The target was the Ribonucleases P/MRP subunit Pop8-like domain-containing protein from Strophariaceae.

Target sequence: MQTTFLKAENFYFRLKVAPPTKNDLAIRKTIADALSQSFGQTSAATFLDILWTSEDGKECVIRVQRGDATKVAAALASWKELPRLSVSNESAFLPSILPTNGGL

Starting minibinder sequence: NKKKKKKKKLIKKLKKLIDEYLELLKLYSKYGTPEYKKEYETTKKFSKKLTKEEEEEDEEMSIEEIEMMIKLLTIQIEELEEELKKL

Co-folded model of the target and the binder:
């Protein structure tokens, strides 16, 4: 009998947003559009939470399922329209993407 | 002085959350993948750095950064507690 395993089920991205965008719905739509563009229309339904948006709208933190992390990263890297979303940090643990040094 | 007092209150709350997180990570290290042990060690180092900076009154973090950390750490703790309940 295999022992019980506890695995990180989620994955987190810290994103730079240019131009600044505080509207969570706009950020969510952009990510959905990026996923649809890179991986097809059904990928736009990928589970996504926006956990934090900076006061100046230049950054946000999102949560996806661990299994979707590579797909989301690839979609964002290929996205060439505004707003631009670039990954500044990523981790299986939220405290590791902290604003100053990511847990260093 | 009002900002300095608010910052000290927020750092106290942050340290309490870090202690809660460390307890969860210790449990996850027993039953989970090796990544939890690495996160435990990283978090413990951060906690020691924060305590040293607080004692020397040399905190480098802004109030906004501390508030962000409190929010994100609270979310992570809730997720870990929720996953534990599924067992």
């Amino acid at each position: 009998m295999q022992t019980t395993f506890l695995k990180a089920e989620n994955f987190y991205f810290r994103l730079k947003v240019a131009p600044p965008t505080k509207n969570d719905l706009a950020i969510r739509k952009t990510i959905a559009d990026a996923l649809s563009q890179s991986f097809g229309q059904t990928s736009a339904a990928t589970f996504l939470d926006i956990l934090w948006t900076s006061e100046d709208g230049k950054e946000c933190v999102i949560r996806v399922q661990r299994g979707d992390a590579t797909k989301v990263a690839a979609a964002l890297a290929s996205w060439k329209e505004l707003p631009r979303l670039s990954v500044s940090n990523e981790s299986a643990f939220l405290p590791s993407i902290l604003p100053t040094n990511g847990g260093l | 002085n009002k900002k300095k007092k608010k910052k000290k209150k927020l750092i106290k709350k942050l340290k309490k959350l870090i202690d809660e997180y460390l307890e969860l990570l210790k449990l996850y290290s027993k039953y989970g993948t090796p990544e939890y042990k690495k996160e435990y060690e990283t978090t413990k180092k951060f906690s020691k750095k924060l305590t040293k900076e607080e004692e020397e009154e040399d905190e480098e973090m802004s109030i906004e950064e501390i508030e962000m950390m409190i929010k994100l750490l609270t979310i992570q703790i809730e997720e870990l507690e929720e996953e534990l309940k599924k067992l």

All structures and outcomes below were predicted computationally, and none was tested in the laboratory.

## Round 1: E65T

The binder substitution E65T left predicted binding essentially unchanged, so the starting design remained the baseline. E65, in helix 3, had rested against target P99, which the shorter threonine only grazed. That contact seemed to contribute little.

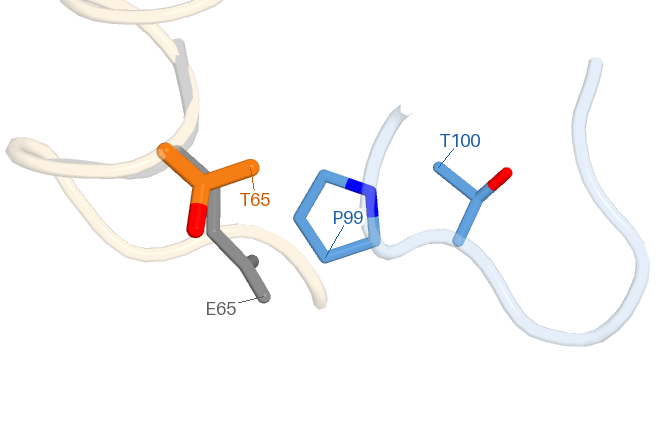
E65T near target P99 and T100, with the old side chain gray, the new one orange and target residues blue. These views use one predicted model apiece and draw its polar contacts as dashes; the description keeps to bonds found in a majority of the models.

## Round 2: Y28L

With Y28L, computed binding went up, and this variant became the baseline. The helix 1 tyrosine had lain against target L6, whereas leucine hardly reached it, and binder L87 also lost contact with L6. However, binder T33 now met target K7, and binder L72 added contacts with target L51 and V61. The smaller side chain may have let the binder settle more closely elsewhere.

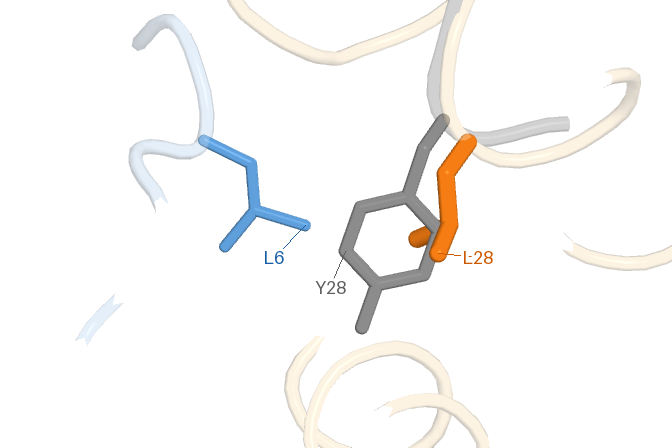
Y28L beside target L6.

## Round 3: M61I

M61I made no appreciable difference to predicted binding and was not kept. The loop methionine had touched target T100, while isoleucine found no lasting partner. In helix 3, E65 and M68 lost target P99 and L72 gained target W52, suggesting that this edge of the interface could rearrange at little cost.

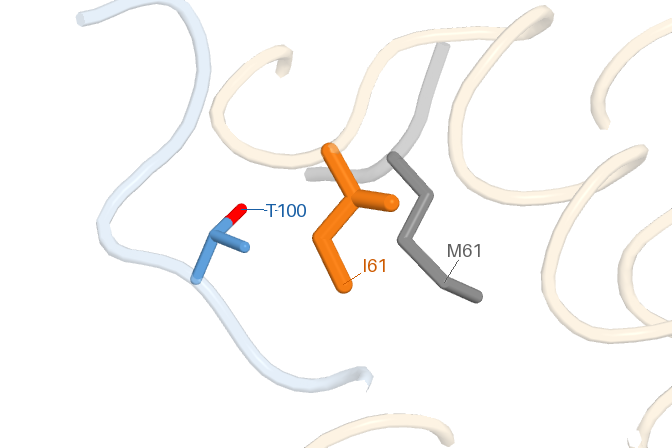
M61I beside target T100.

## Round 4: Y36D + E39M

Predicted binding was far weaker with Y36D + E39M, and the pair was discarded. In helix 2, Y36 had contacted target L6, A8 and F93 and hydrogen-bonded to the A8 backbone. E39 had touched target F93 and hydrogen-bonded to S96. The variant could not be placed reliably. Aspartate lacks tyrosine's reach and nonpolar surface, and methionine is a poor hydrogen-bond partner, so either change could have been responsible.

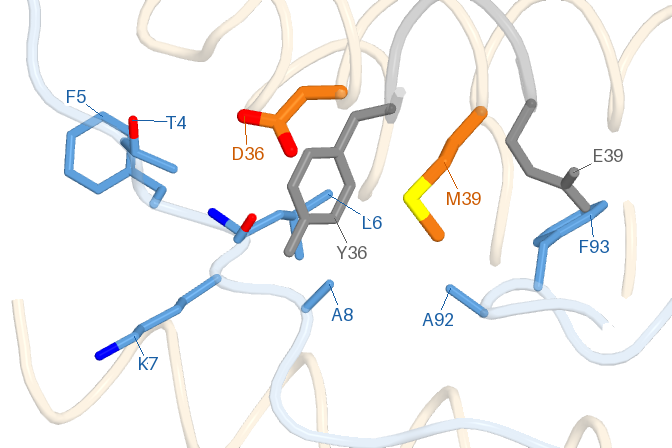
Y36D + E39M with target T4 to A8, A92 and F93.

## Round 5: K49Q + L72N

Computed binding fell sharply for K49Q + L72N, leaving the baseline in place. K49, in helix 2, had touched target L104, while L72, in helix 3, had nestled among target L51, V61, L94 and L98. No dependable binding arrangement emerged. Burying a polar amide among those hydrocarbon side chains was the likelier problem, although it was not tested alone.

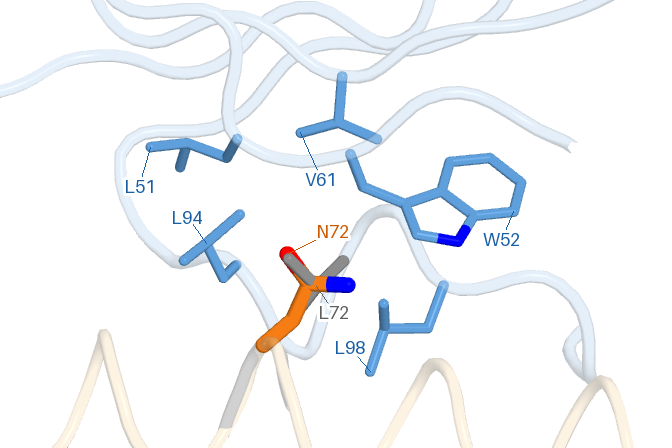
L72N, overlaid on the baseline pose, with target L51, W52, V61, L94 and L98.

## Round 6: Y31G + M69F

Y31G + M69F was computed to be strongly unfavorable and was dropped. Y31, in helix 1, had formed a backbone-to-backbone hydrogen bond with target L6, and M69, in helix 3, had leaned on target L98. The variant's position on the target was uncertain. Glycine may have loosened the helix presenting that backbone, or the rigid phenyl ring may have fitted poorly where methionine could flex.

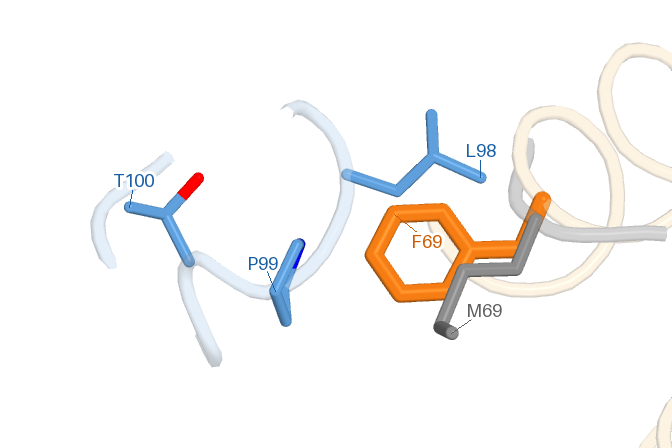
M69F near target L98, P99 and T100.

## Round 7: E60Y + E79I

The pair E60Y + E79I greatly weakened predicted binding and was rejected. E60, in a loop, had no persistent target partner. E79, in helix 3, had hydrogen-bonded to target N10 and Y12 and formed a salt bridge with R63. The modelled complex was too uncertain to interpret, but isoleucine can make none of these polar interactions, which made E79I the more plausible cause.

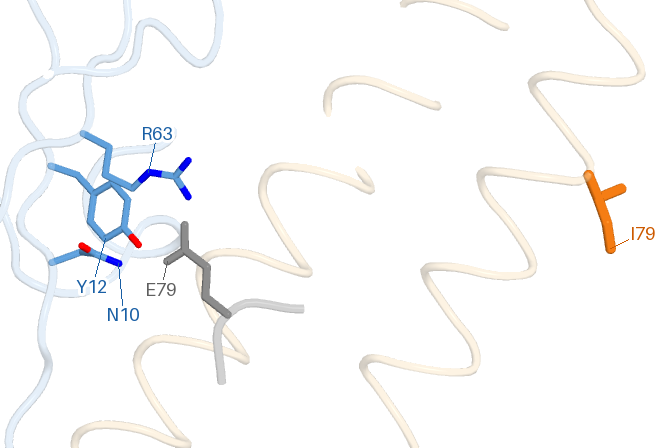
E79I, overlaid on the baseline pose, with target N10, Y12 and R63.

## Round 8: L72W + E83K

With L72W + E83K, computed binding dropped steeply, and the baseline stood. Both positions lay in helix 3, with L72 in the target's hydrophobic patch and E83 near the like-charged target E9. Lysine might have relieved that repulsion, but the variant had no well-defined placement. Tryptophan, though hydrophobic, may have been too large for the space leucine filled.

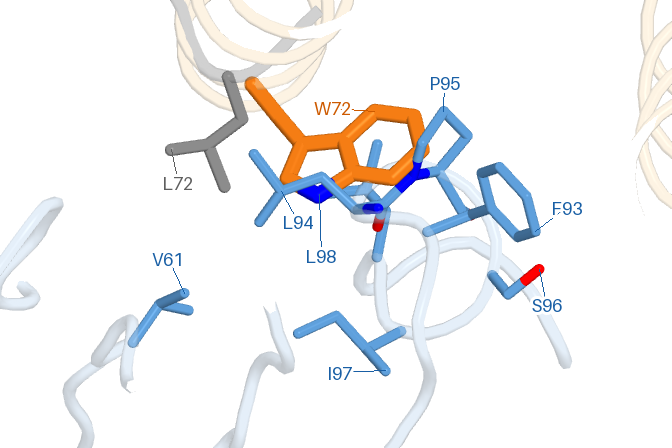
L72W, overlaid on the baseline pose, with target V61 and F93 to L98.

## Round 9: Y21D + L72K

Predicted binding was also much weaker for Y21D + L72K, which was set aside. Y21, in helix 1, had covered target P95, and L72 had met target L51, V61, L94 and L98. Both substitutions put a charge where the target offered nonpolar surface, and no trustworthy pose resulted. Asparagine, tryptophan and lysine at binder position 72 had now all accompanied large losses, suggesting a need for both moderate size and hydrophobicity, though each came with a second substitution.

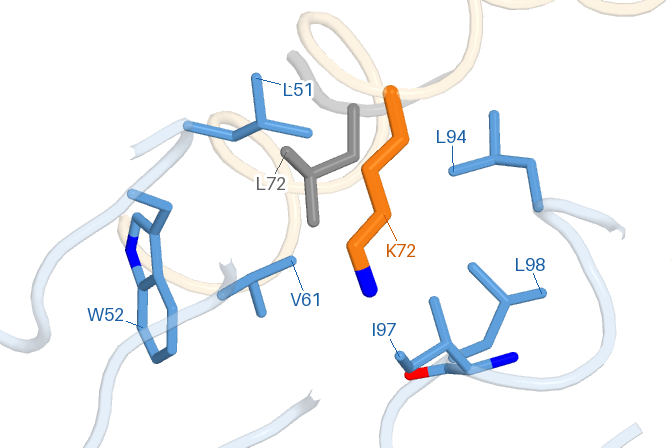
L72K with target L51, W52, V61, L94, I97 and L98.

## Round 10: F46G + Q76M

F46G + Q76M sent computed binding far down and was not retained. F46, in helix 2, had contacted target T100 and L104. Q76, in helix 3, had lain against target F93 and L94 and hydrogen-bonded to the L94 backbone. The variant could not be located on the target with any certainty. Methionine lacks the amide for that bond, while glycine removes a large side chain and tends to destabilize helices, so both were suspect.

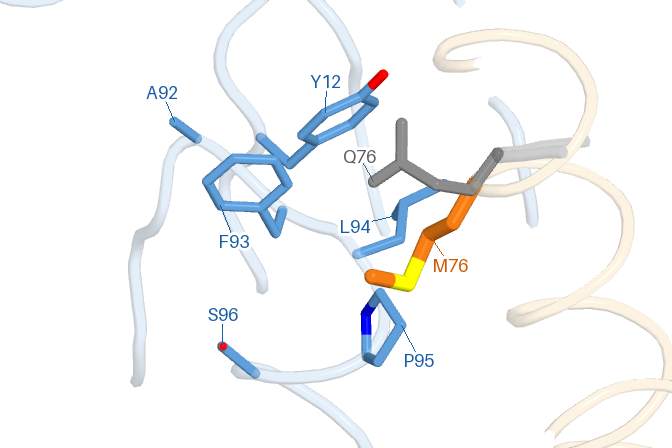
Q76M, overlaid on the baseline pose, with target Y12 and A92 to S96.

## Round 11: M69L + Q76L

For M69L + Q76L, predicted binding was far weaker, and the baseline was kept. In helix 3, L69 retained target L98 and added P95, while L76 still touched target L94 but lost F93 and the backbone hydrogen bond. The binder shifted: its Y21 left target P95, and its Y31 and T33 lost their backbone bonds to target L6. New contacts from binder E35 and E64 did not compensate, and E64 approached the like-charged target D56. Together with round 10, this suggested that the Q76 amide helped hold the binder in register.

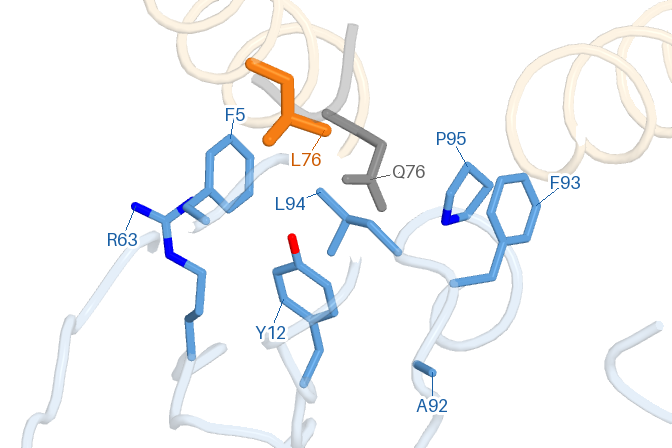
Q76L with target F5, Y12, R63 and A92 to P95.

## Round 12: I18L

Computed binding held about level with I18L, which was not adopted. Neither side chain at this helix 1 position made lasting contact with the target. Elsewhere, binder E64 gained a hydrogen bond to the backbone of target E55 and binder Y36 lost its packing against target A8, with no evident net effect.

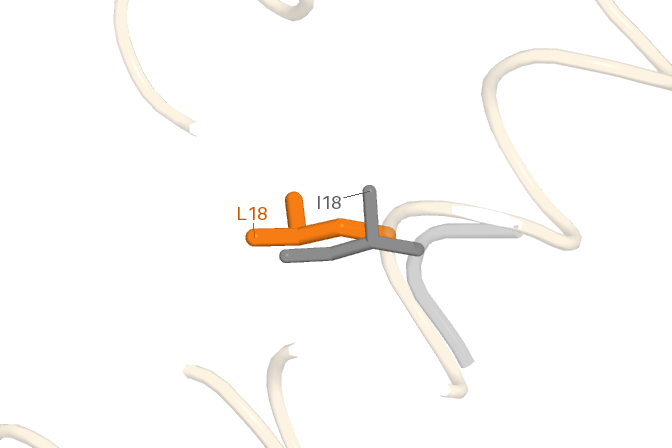
I18L, with no target residue close enough to be drawn.

## Round 13: E35K + E83Y

E35K + E83Y was computed to be unfavorable and was not carried forward. In helix 2, K35 kept the contact with target F93 but traded the salt bridge to target R66 for one to E9. In helix 3, Y83 removed the repulsion with target E9 without finding a steady partner. Binder Y31 and T33 lost their backbone bonds to target L6, so the new salt bridge apparently did not make up for the disturbed anchoring.

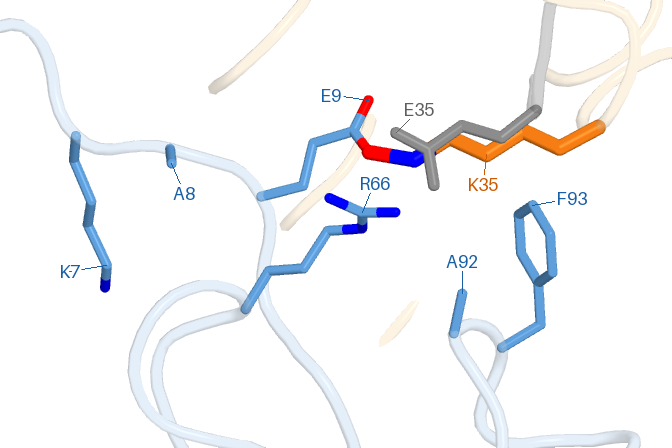
E35K with target K7, A8, E9, R66, A92 and F93.

## Round 14: E39R + K49N

Predicted binding weakened with E39R + K49N, both in helix 2, and the baseline stayed. R39 still touched target F93 but lacked the hydrogen bond to S96, and N49 only brushed target L104. Binder Y31 also lost its backbone bond to target L6, among other rearrangements. As in round 4, removing a carboxylate suited to the serine hydroxyl may have contributed.

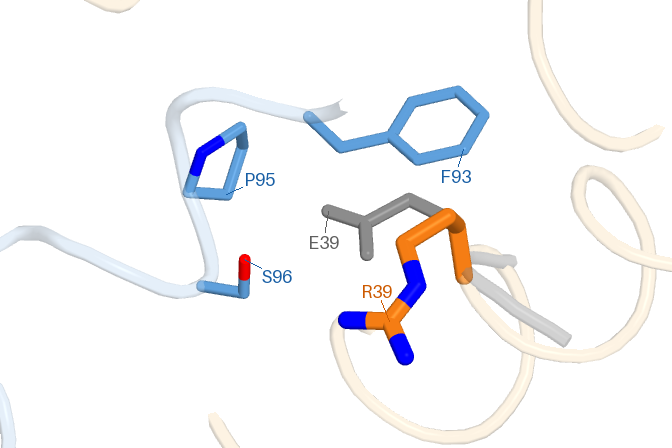
E39R with target F93, P95 and S96.

## Round 15: F46L + E83L

Computed binding went up with F46L + E83L, which became the new baseline. In helix 2, L46 kept target T100 but gave up L104. In helix 3, L83 replaced the repulsion near target E9 with packing against L6 and E9, and nearby L73 gained contact with target P95. Lysine and tyrosine had also removed the negative charge at binder position 83 without showing such packing, so leucine's fit may have mattered. Its contribution could not be separated from that of F46L.

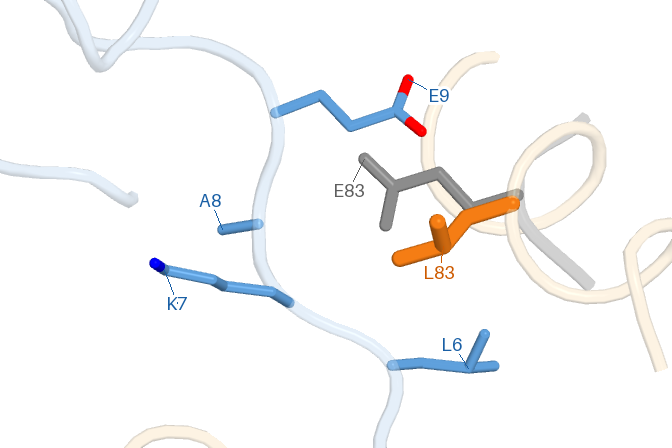
E83L with target L6, K7, A8 and E9.

## Round 16: K5R + L73I

Predicted binding was stronger with K5R + L73I, and both joined the baseline. Position 5, in helix 1, had no regular target contact before or after. In helix 3, I73 kept leucine's contact with target P95 and also reached L98, although binder Q76 lost a hydrogen bond to target Y12. Isoleucine's different branching may have suited this nonpolar surface, but an indirect effect of K5R remained possible.

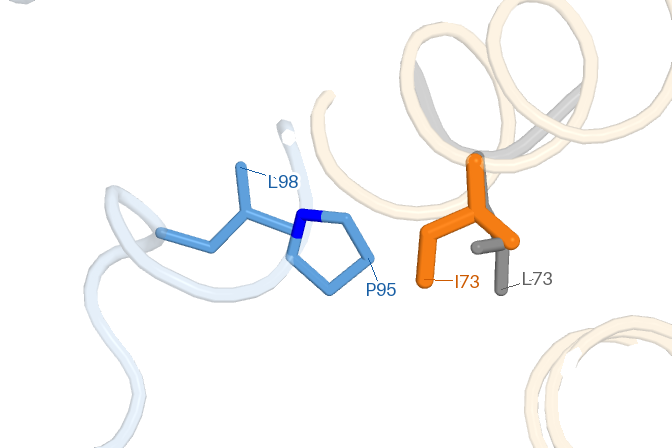
L73I beside target P95 and L98.

## Round 17: T33D + M61I

The loop substitutions T33D + M61I left computed binding about where it was and were not kept. T33 had formed a backbone bond with target L6 and touched K7, whereas D33 only skimmed both. I61 reached target L104, where methionine had just grazed T100, and binder K49 met L104 too. These gains may have offset the losses, or the T33 contacts may have been dispensable.

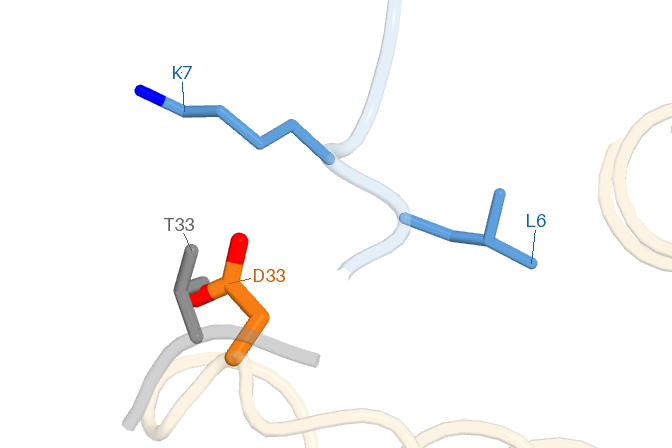
T33D beside target L6 and K7.

## Round 18: Y31A + E35M

Y31A + E35M lowered computed binding, so the baseline was unchanged. A31 preserved the backbone bond to target L6, which evidently did not require a tyrosine ring. M35 still touched target F93 but lost the salt bridge to R66 and a hydrogen bond to the A8 backbone, and binder L83 lost contact with target E9. With round 13, this pointed toward a preference for glutamate at binder position 35.

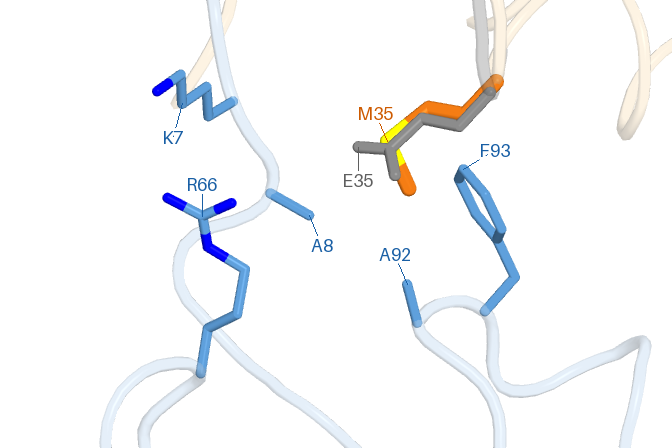
E35M with target K7, A8, R66, A92 and F93.

## Round 19: I18L + T42V

Predicted binding was largely unaffected by I18L + T42V, and neither was adopted. Binder position 18 again stayed clear of the target. In helix 2, valine, like the similarly shaped threonine, made only glancing contact with target S96, so the hydroxyl seemed unimportant. Packing shifted around target L51, W52, P99 and L104 without net benefit.

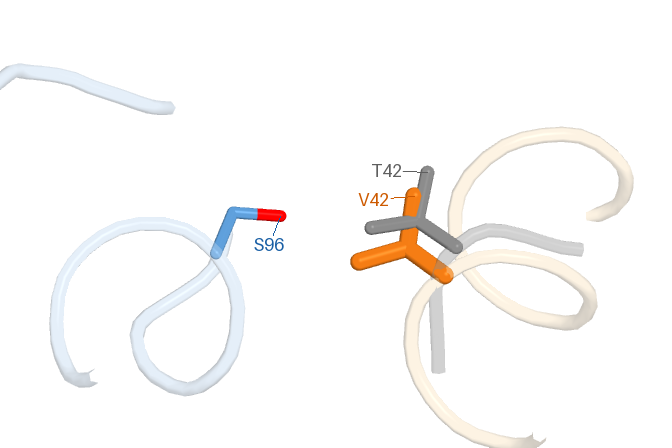
T42V beside target S96.

## The final design and the target's preferences

The best design was the round 16 baseline, carrying K5R + Y28L + F46L + L73I + E83L. Its predicted binding was far stronger than that of the starting design, and its interface was modelled with confidence.

Final sequence: NKKKRKKKKLIKKLKKLIDEYLELLKLLSKYGTPEYKKEYETTKKLSKKLTKEEEEEDEEMSIEEIEMMIKLITIQIEELEELLKKL

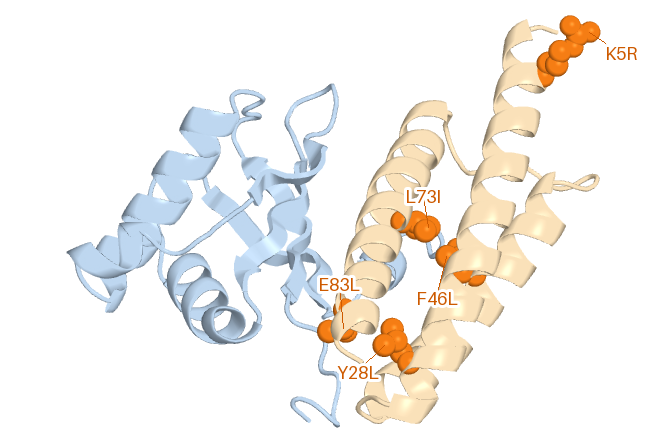
The final complex, with the target pale blue, the binder pale orange and side chains that differ from the start as orange spheres.

The predictions favored medium-sized aliphatic side chains along binder helix 3: L72 among target L51, V61, L94 and L98, I73 against P95 and L98, and L83 against L6 and E9. Leucine was also favored over tyrosine at binder position 28.

Around this packing, they favored specific polar partners: binder Q76 for the target L94 backbone, E79 for target N10, Y12 and R63, E35 for target R66 and A8, and E39 for target S96. The favored designs also kept binder Y21 on target P95, Y36 on target F93 and the backbone of position 31 paired with target L6. Binder positions 18, 42, 61 and 65 tolerated the changes tried.

Most of these preferences were inferred from paired substitutions. With that limit, the predictions argued against polar, charged or bulky residues at binder position 72, hydrophobic replacements for Q76 or E79, loss of the acids at 35 and 39, aspartate in place of Y21 or Y36, and glycine in the contacting helices.